Q: A binder has to cover greasy side chains while accommodating the charged and polar groups between them. How does that problem look on the gliding motility-associated protein GldM N-terminal domain-containing protein from Prevotellaceae?

The target sequence, possibly a single domain, is: MKKLLSLVFFTMLLCTPTKAQDVLNYMMHNALETVNDTTKSLFERKVAIFKYDELTYIRGKILPAADMLSGNMNVDTLNAKIKQLNELSYAMHQYLQLYFKRLDECKKKNRDKVIFFFKRATIDSPLFNDEDKELVNAYYDRDDYPLQFCLDCDWEKALGVIRNIDWSKY

The starting minibinder, 73 residues long, is: MLPGESFEEHADRIIIGFQRQARRELSQLIALYRRAVAAGEPEKAAVFKRAFFFLASLLPPDQGERMIRRFNA

A: The site is largely helical, mixing leucines, methionines and tyrosines with charged residues, so both shape and charge need matching. All structures and binding outcomes here are predictions, with no measurements behind them. Each variant is built on the best binder so far, called the template, and replaces it only by coming out ahead.

Q: What happens with p.Arg34Lys and p.Asn72Tyr in the binder?

A: Neither Arg34 in helix 1 nor Asn72 in helix 3 has a steady target contact. The variant comes out about level in the prediction, so the template stays. The pose shifts, but the new residues also lack steady partners, which may explain the indifference.

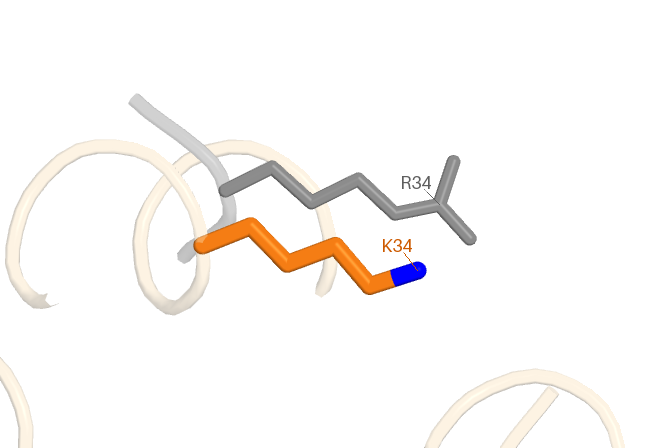
The p.Arg34Lys site, with the old side chain gray and the new one orange; target residues, blue in close-ups, are too distant to appear here. The close-ups each come from a single predicted structure, whose polar contacts are dashed; the text goes by what most predictions agree on, which may be fewer bonds.

Q: And p.Leu2Ser with p.Gln21Glu?

A: Loop residue Leu2 touches target Met1, and Gln21 in helix 1 touches target Val8. Predicted binding is essentially unchanged, and neither mutation is kept. Ser2 grazes target Arg142, while Glu21 has no steady partner. In the shifted pose, binder Glu25 gains a salt bridge to target Arg59, perhaps offsetting lost packing.

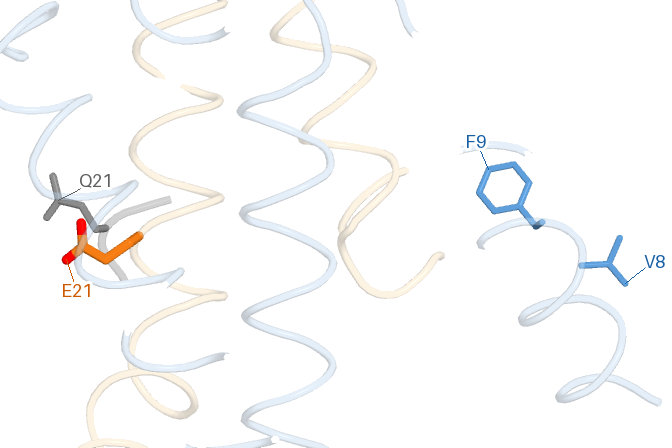
The p.Gln21Glu site with target Val8 and Phe9.

Q: What about p.Phe7Asn with p.Phe18Val?

A: Both lie in helix 1. Phe7 rests against target Leu42, Arg45, Lys46, Ile49 and Tyr145, and Phe18 against target Phe9 and Leu32. The variant comes out far behind in the prediction, with no reliable placement on the target. Losing so much hydrophobic surface is a plausible cause, though the mutations cannot be judged separately.

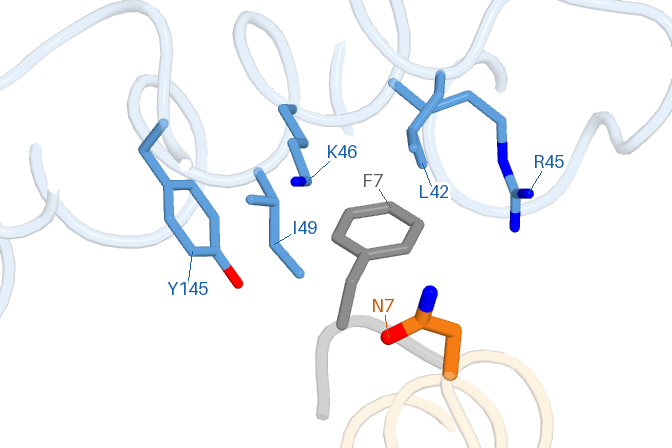
The p.Phe7Asn site, laid onto the template's pose, with target Leu42, Arg45, Lys46, Ile49 and Tyr145.

Q: How does p.Phe7Ala fare with p.Phe48Leu?

A: Phe7 occupies that same patch, and Phe48 in helix 2 touches target Met12. The pair is predicted to weaken binding. The pose moves, Ala7 reaches only target Lys46, and Leu48 makes no lasting contact. A methyl group probably covers the patch poorly, but either mutation could contribute.

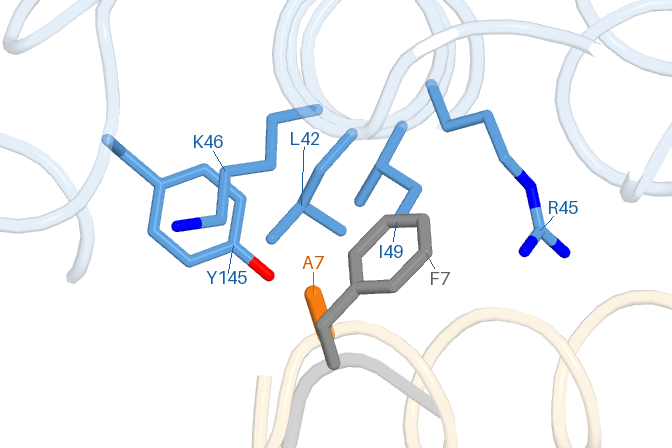
The p.Phe7Ala site with target Leu42, Arg45, Lys46, Ile49 and Tyr145.

Q: And p.Phe7Met with p.Ala51Arg?

A: Phe7 again starts in its patch, while Ala51 in helix 2 touches target Met12. This variant is predicted to strengthen binding greatly and becomes the template. Met7 keeps target Leu42, Arg45, Lys46 and Ile49. Arg51 lies against target Met68, despite the like charge of target Arg59 nearby. The pose shifts, bringing binder Glu25 onto target Leu69 and binder Lys44 onto target Val75. Better seating in that region may explain the gain, but neither mutation can take sole credit.

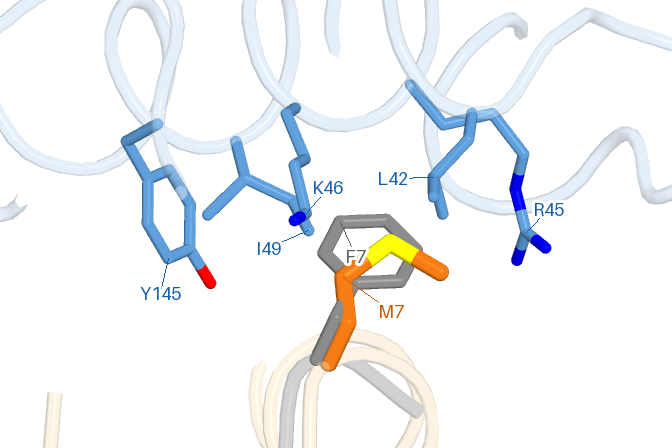
The p.Phe7Met site with target Leu42, Arg45, Lys46, Ile49 and Tyr145.

Q: What do p.Phe18Leu and p.Phe54Tyr do?

A: Phe18 now contacts target Leu32, and Phe54 in helix 2 contacts target Asn25. The prediction puts this variant far behind, without a trustworthy pose. Losing a ring at 18 or burying a hydroxyl at 54 could be costly, though there are no dependable contacts to tell.

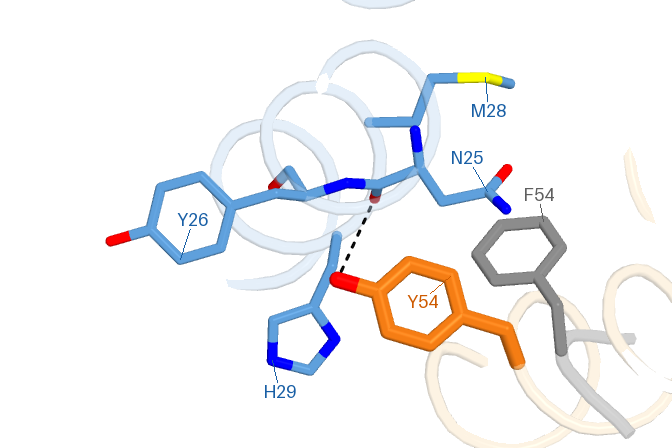
The p.Phe54Tyr site with target Asn25, Tyr26, Met28 and His29.

Q: What about p.Arg51Asp alone?

A: Arg51 touches target Met68 and sits near target Arg59. Reversing its charge is predicted to weaken binding sharply, and no convincing complex emerges. An acid might seem suited to a neighboring arginine, but the long side chain's reach and packing probably matter more than relieving repulsion.

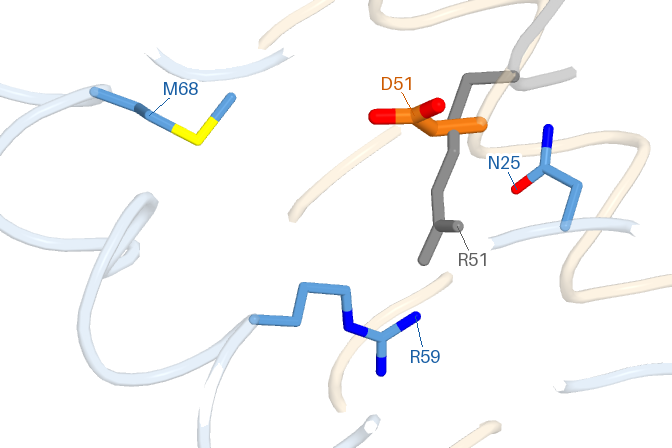
The p.Arg51Asp site with target Asn25, Arg59 and Met68.

Q: And p.Lys44Gln?

A: Lys44 in helix 2 hydrogen-bonds to the target backbone at Gly71 and Met73 and touches target Val75. The variant comes out ahead in the prediction and is the new template. Gln44 keeps the Gly71 bond. As the pose adjusts, binder His10 gains a hydrogen bond to target Tyr139 and binder Ala11 meets target Ile49, although binder Glu8 loses its salt bridge to target Arg45. A neutral amide apparently suffices at this loop, and the benefit may come from reseating helix 1.

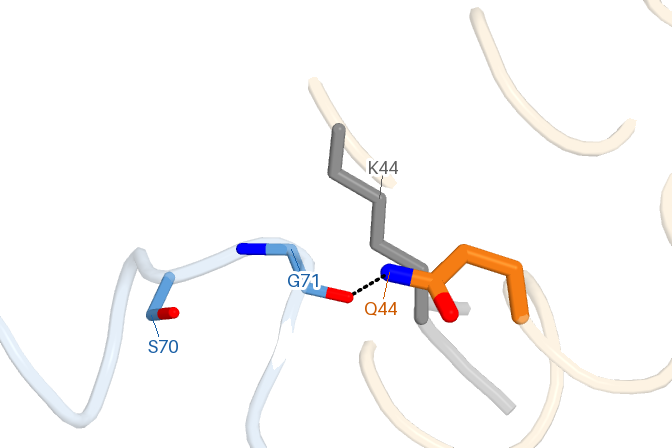
The p.Lys44Gln site, with the old binder laid onto the new pose, beside target Ser70 and Gly71.

Q: What does p.Met7Phe do on this template?

A: Met7 here touches target Lys46, Ile49 and Tyr145. Restoring phenylalanine is predicted to weaken binding greatly. The ring adds target Leu42 and Arg45, but the pose shifts and the new contacts of binder His10 and Ala11 disappear. Richer local packing seems to cost fit further along the helix in this background.

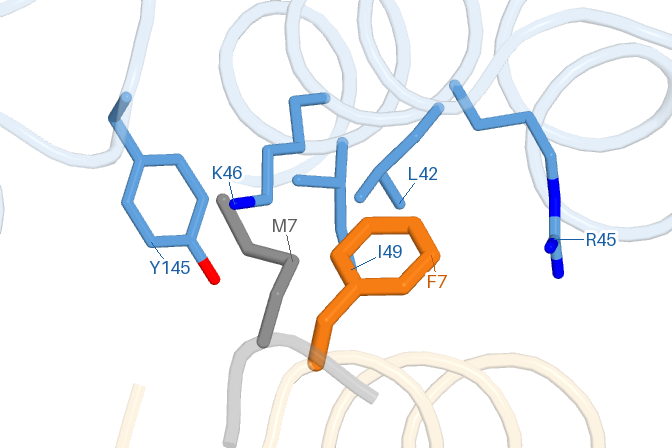
The p.Met7Phe site with target Leu42, Arg45, Lys46, Ile49 and Tyr145.

Q: How about p.Ile15Leu with p.Leu58Val?

A: Ile15 in helix 1 nestles among target Leu32, Val35 and Tyr52; Leu58 in helix 2 meets target Leu24, Asn25 and Met28. The variant falls far behind in the prediction and cannot be placed with confidence. Both mutations keep hydrophobic character but alter branching, suggesting that shape matters at one or both positions.

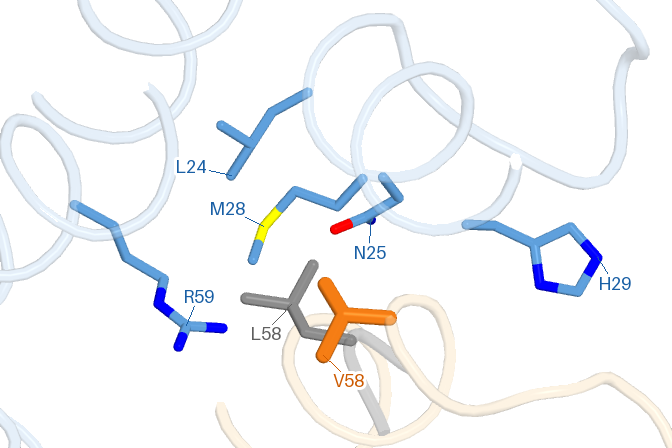
The p.Leu58Val site with target Leu24, Asn25, Met28, His29 and Arg59.

Q: And p.Met7Phe with p.Pro61Ile?

A: Met7 still touches target Lys46, Ile49 and Tyr145, while Pro61 in helix 3 just brushes target His29. The pair is predicted to strengthen binding, and both mutations enter the template. Phe7 covers target Leu42, Arg45, Lys46 and Ile49, and binder Glu8 regains its salt bridge. Since p.Met7Phe alone falls behind, p.Pro61Ile makes the difference in this pairing. Contacts do not explain why, as Ile61 also only brushes His29. Replacing proline might free the backbone to accommodate the ring.

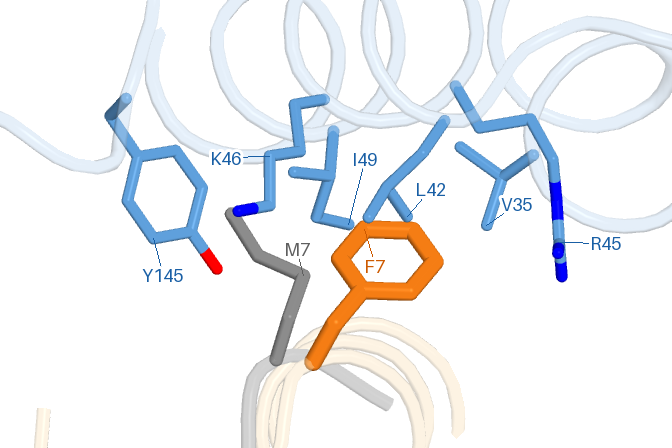
The p.Met7Phe site with target Val35, Leu42, Arg45, Lys46, Ile49 and Tyr145.

Q: What happens with p.Arg50Met?

A: Arg50 in helix 2 leans on target Leu78. Predicted binding stays about the same, so the template keeps arginine. Met50 touches target Val75 and Leu78, suggesting that a long side chain serves here with or without charge.

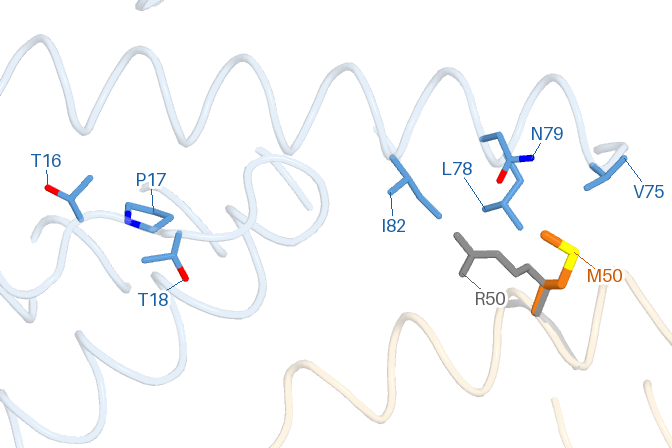
The p.Arg50Met site with target residues including Val75, Leu78, Asn79 and Ile82.

Q: And p.Ile15Val with p.Leu59Asn?

A: Ile15 contacts target Leu32, Val35, Ile49 and Tyr52, and loop residue Leu59 hydrogen-bonds through its backbone to target His29. Together the mutations are predicted to weaken binding substantially. Asn59 retains that bond, but Val15 only skims target Leu32 and Asn36. Lost packing at 15 is a likely contributor, though it is not isolated here.

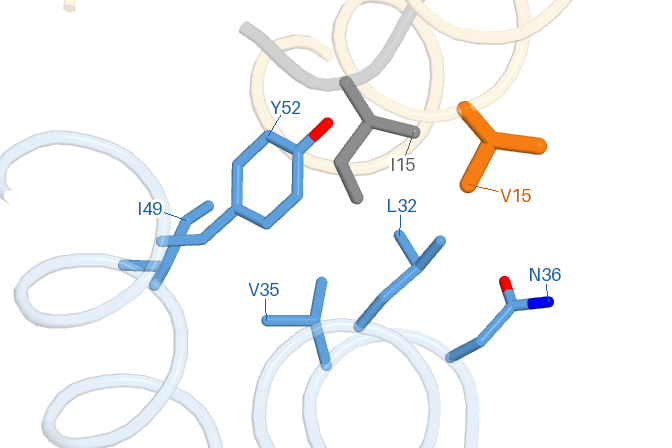
The p.Ile15Val site with target Leu32, Val35, Asn36, Ile49 and Tyr52.

Q: What about p.Phe18Leu with p.Phe54Ile?

A: In this template, Phe18 meets target Met28, Tyr52 and Thr56, and Phe54 meets target Leu24, Leu63 and Ile82. The variant comes out far behind in the prediction. Leu18 loses Met28, and Ile54 makes only glancing contact with target Gln21, Leu78 and Ile82. The smaller side chains probably underfill these spaces, with each one's share unknown.

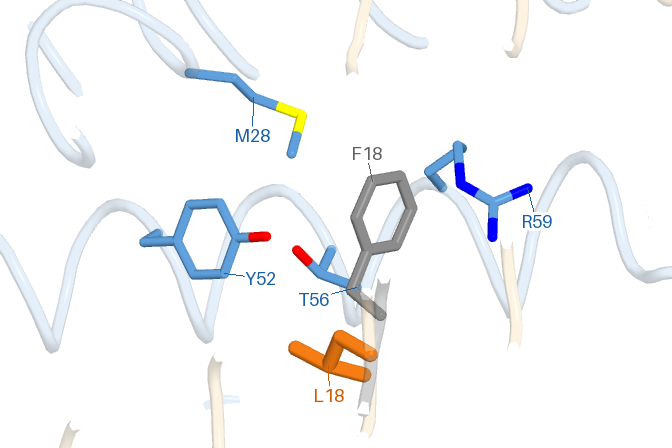
The p.Phe18Leu site with target Met28, Tyr52, Thr56 and Arg59.

Q: How does p.Leu58Phe fare?

A: Leu58 sits against target Leu24, Asn25 and Met28. The mutation is predicted to weaken binding markedly. Phe58 keeps those partners and adds target Arg59, but binder Glu25 loses its salt bridge to that arginine, and binder Leu59 loses its bond to target His29. The ring may crowd out these polar interactions.

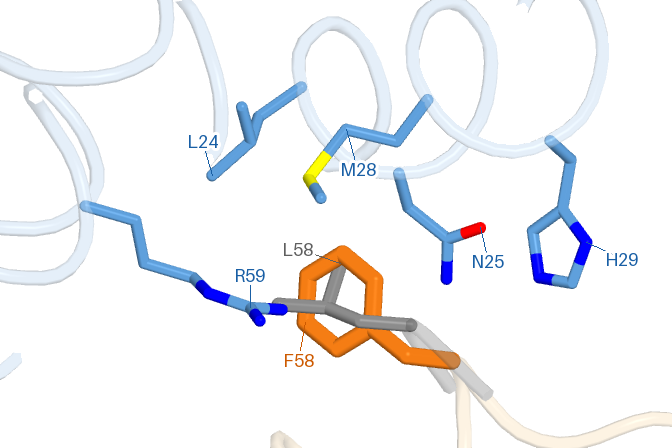
The p.Leu58Phe site with target Leu24, Asn25, Met28, His29 and Arg59.

Q: And p.Val47Ala with p.Phe48His?

A: In helix 2, Val47 touches target Val75, while Phe48 grazes target Leu69, Ser70 and Gly71. The prediction leaves this variant far behind. Neither replacement holds a steady contact, and the shifted pose loses the salt bridge of binder Glu8. One or both hydrophobic residues may help position the whole binder.

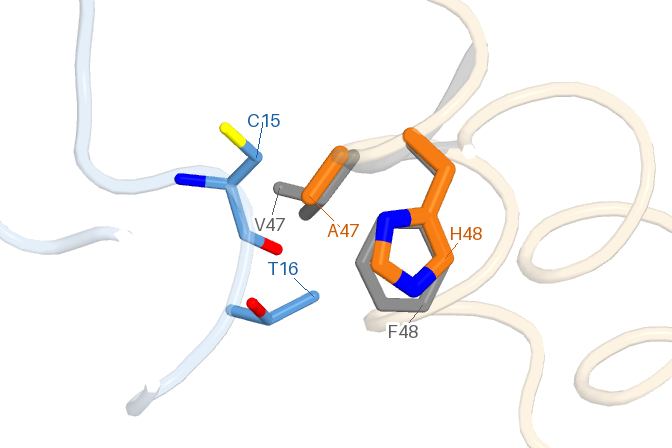
The p.Val47Ala and p.Phe48His sites, with the old binder laid onto the new pose, beside target Cys15 and Thr16.

Q: What does p.Ile15Leu do alone?

A: Ile15 fits among target Leu32, Val35, Ile49 and Tyr52. Its isomer is predicted to weaken binding greatly. Leu15 merely grazes target Asn36, and binder His10 and Ala11 lose their respective contacts with target Tyr139 and Ile49. With size unchanged, the likely issue is shape: isoleucine combines a branch near the backbone, which leucine lacks, with length that valine lacks.

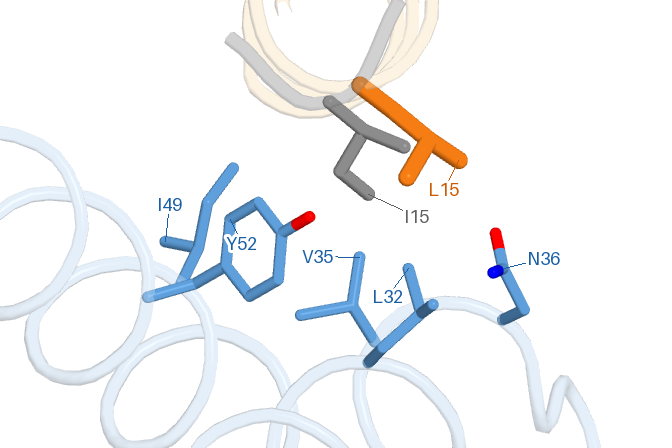
The p.Ile15Leu site with target Leu32, Val35, Asn36, Ile49 and Tyr52.

Q: Which design is best overall?

A: It carries p.Lys44Gln, p.Ala51Arg and p.Pro61Ile, with position 7 back at phenylalanine. It comes out far ahead of the start in the prediction, with a confidently modelled interface.

Its sequence is: MLPGESFEEHADRIIIGFQRQARRELSQLIALYRRAVAAGEPEQAAVFKRRFFFLASLLPIDQGERMIRRFNA

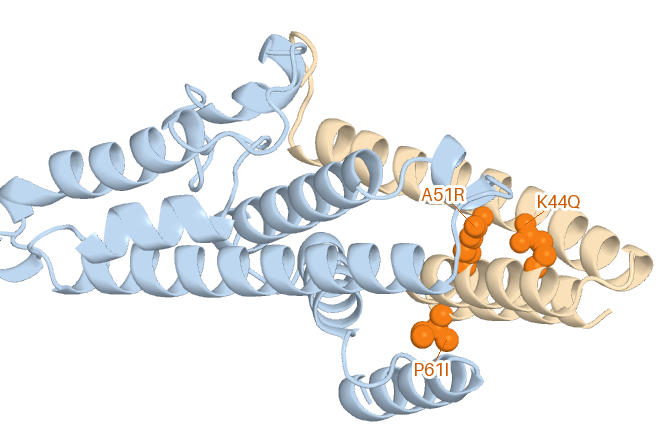
The final complex, with the target pale blue, the binder pale orange and side chains that differ from the start as orange spheres.

Q: So what does this target want from a binder?

A: The predictions favor closely fitted hydrophobic side chains on two helices. In helix 1, these are isoleucine at 15, against target Leu32, Val35, Ile49 and Tyr52, and probably phenylalanine at 18. Position 7 suits a large nonpolar residue, chosen in context: methionine beats phenylalanine alongside Gln44 and Pro61, whereas phenylalanine does well with Ile61. In helix 2, they favor leucine at 58 and, on the evidence of paired mutations, keeping Val47, Phe48 and Phe54.

Around that core, they favor glutamine at 44 and arginine at 51, which in the final model hydrogen-bond to the target backbone between Met68 and Met73. Binder Glu8 and Glu25 pair with target Arg45 and Arg59, and binder His10 bonds to target Tyr139. The predictions argue against aspartate at 51, altered branching at 15, a ring at 58 and shrinking the core aromatics together. They also disfavor gaining local contact at the expense of neighboring hydrogen bonds and salt bridges.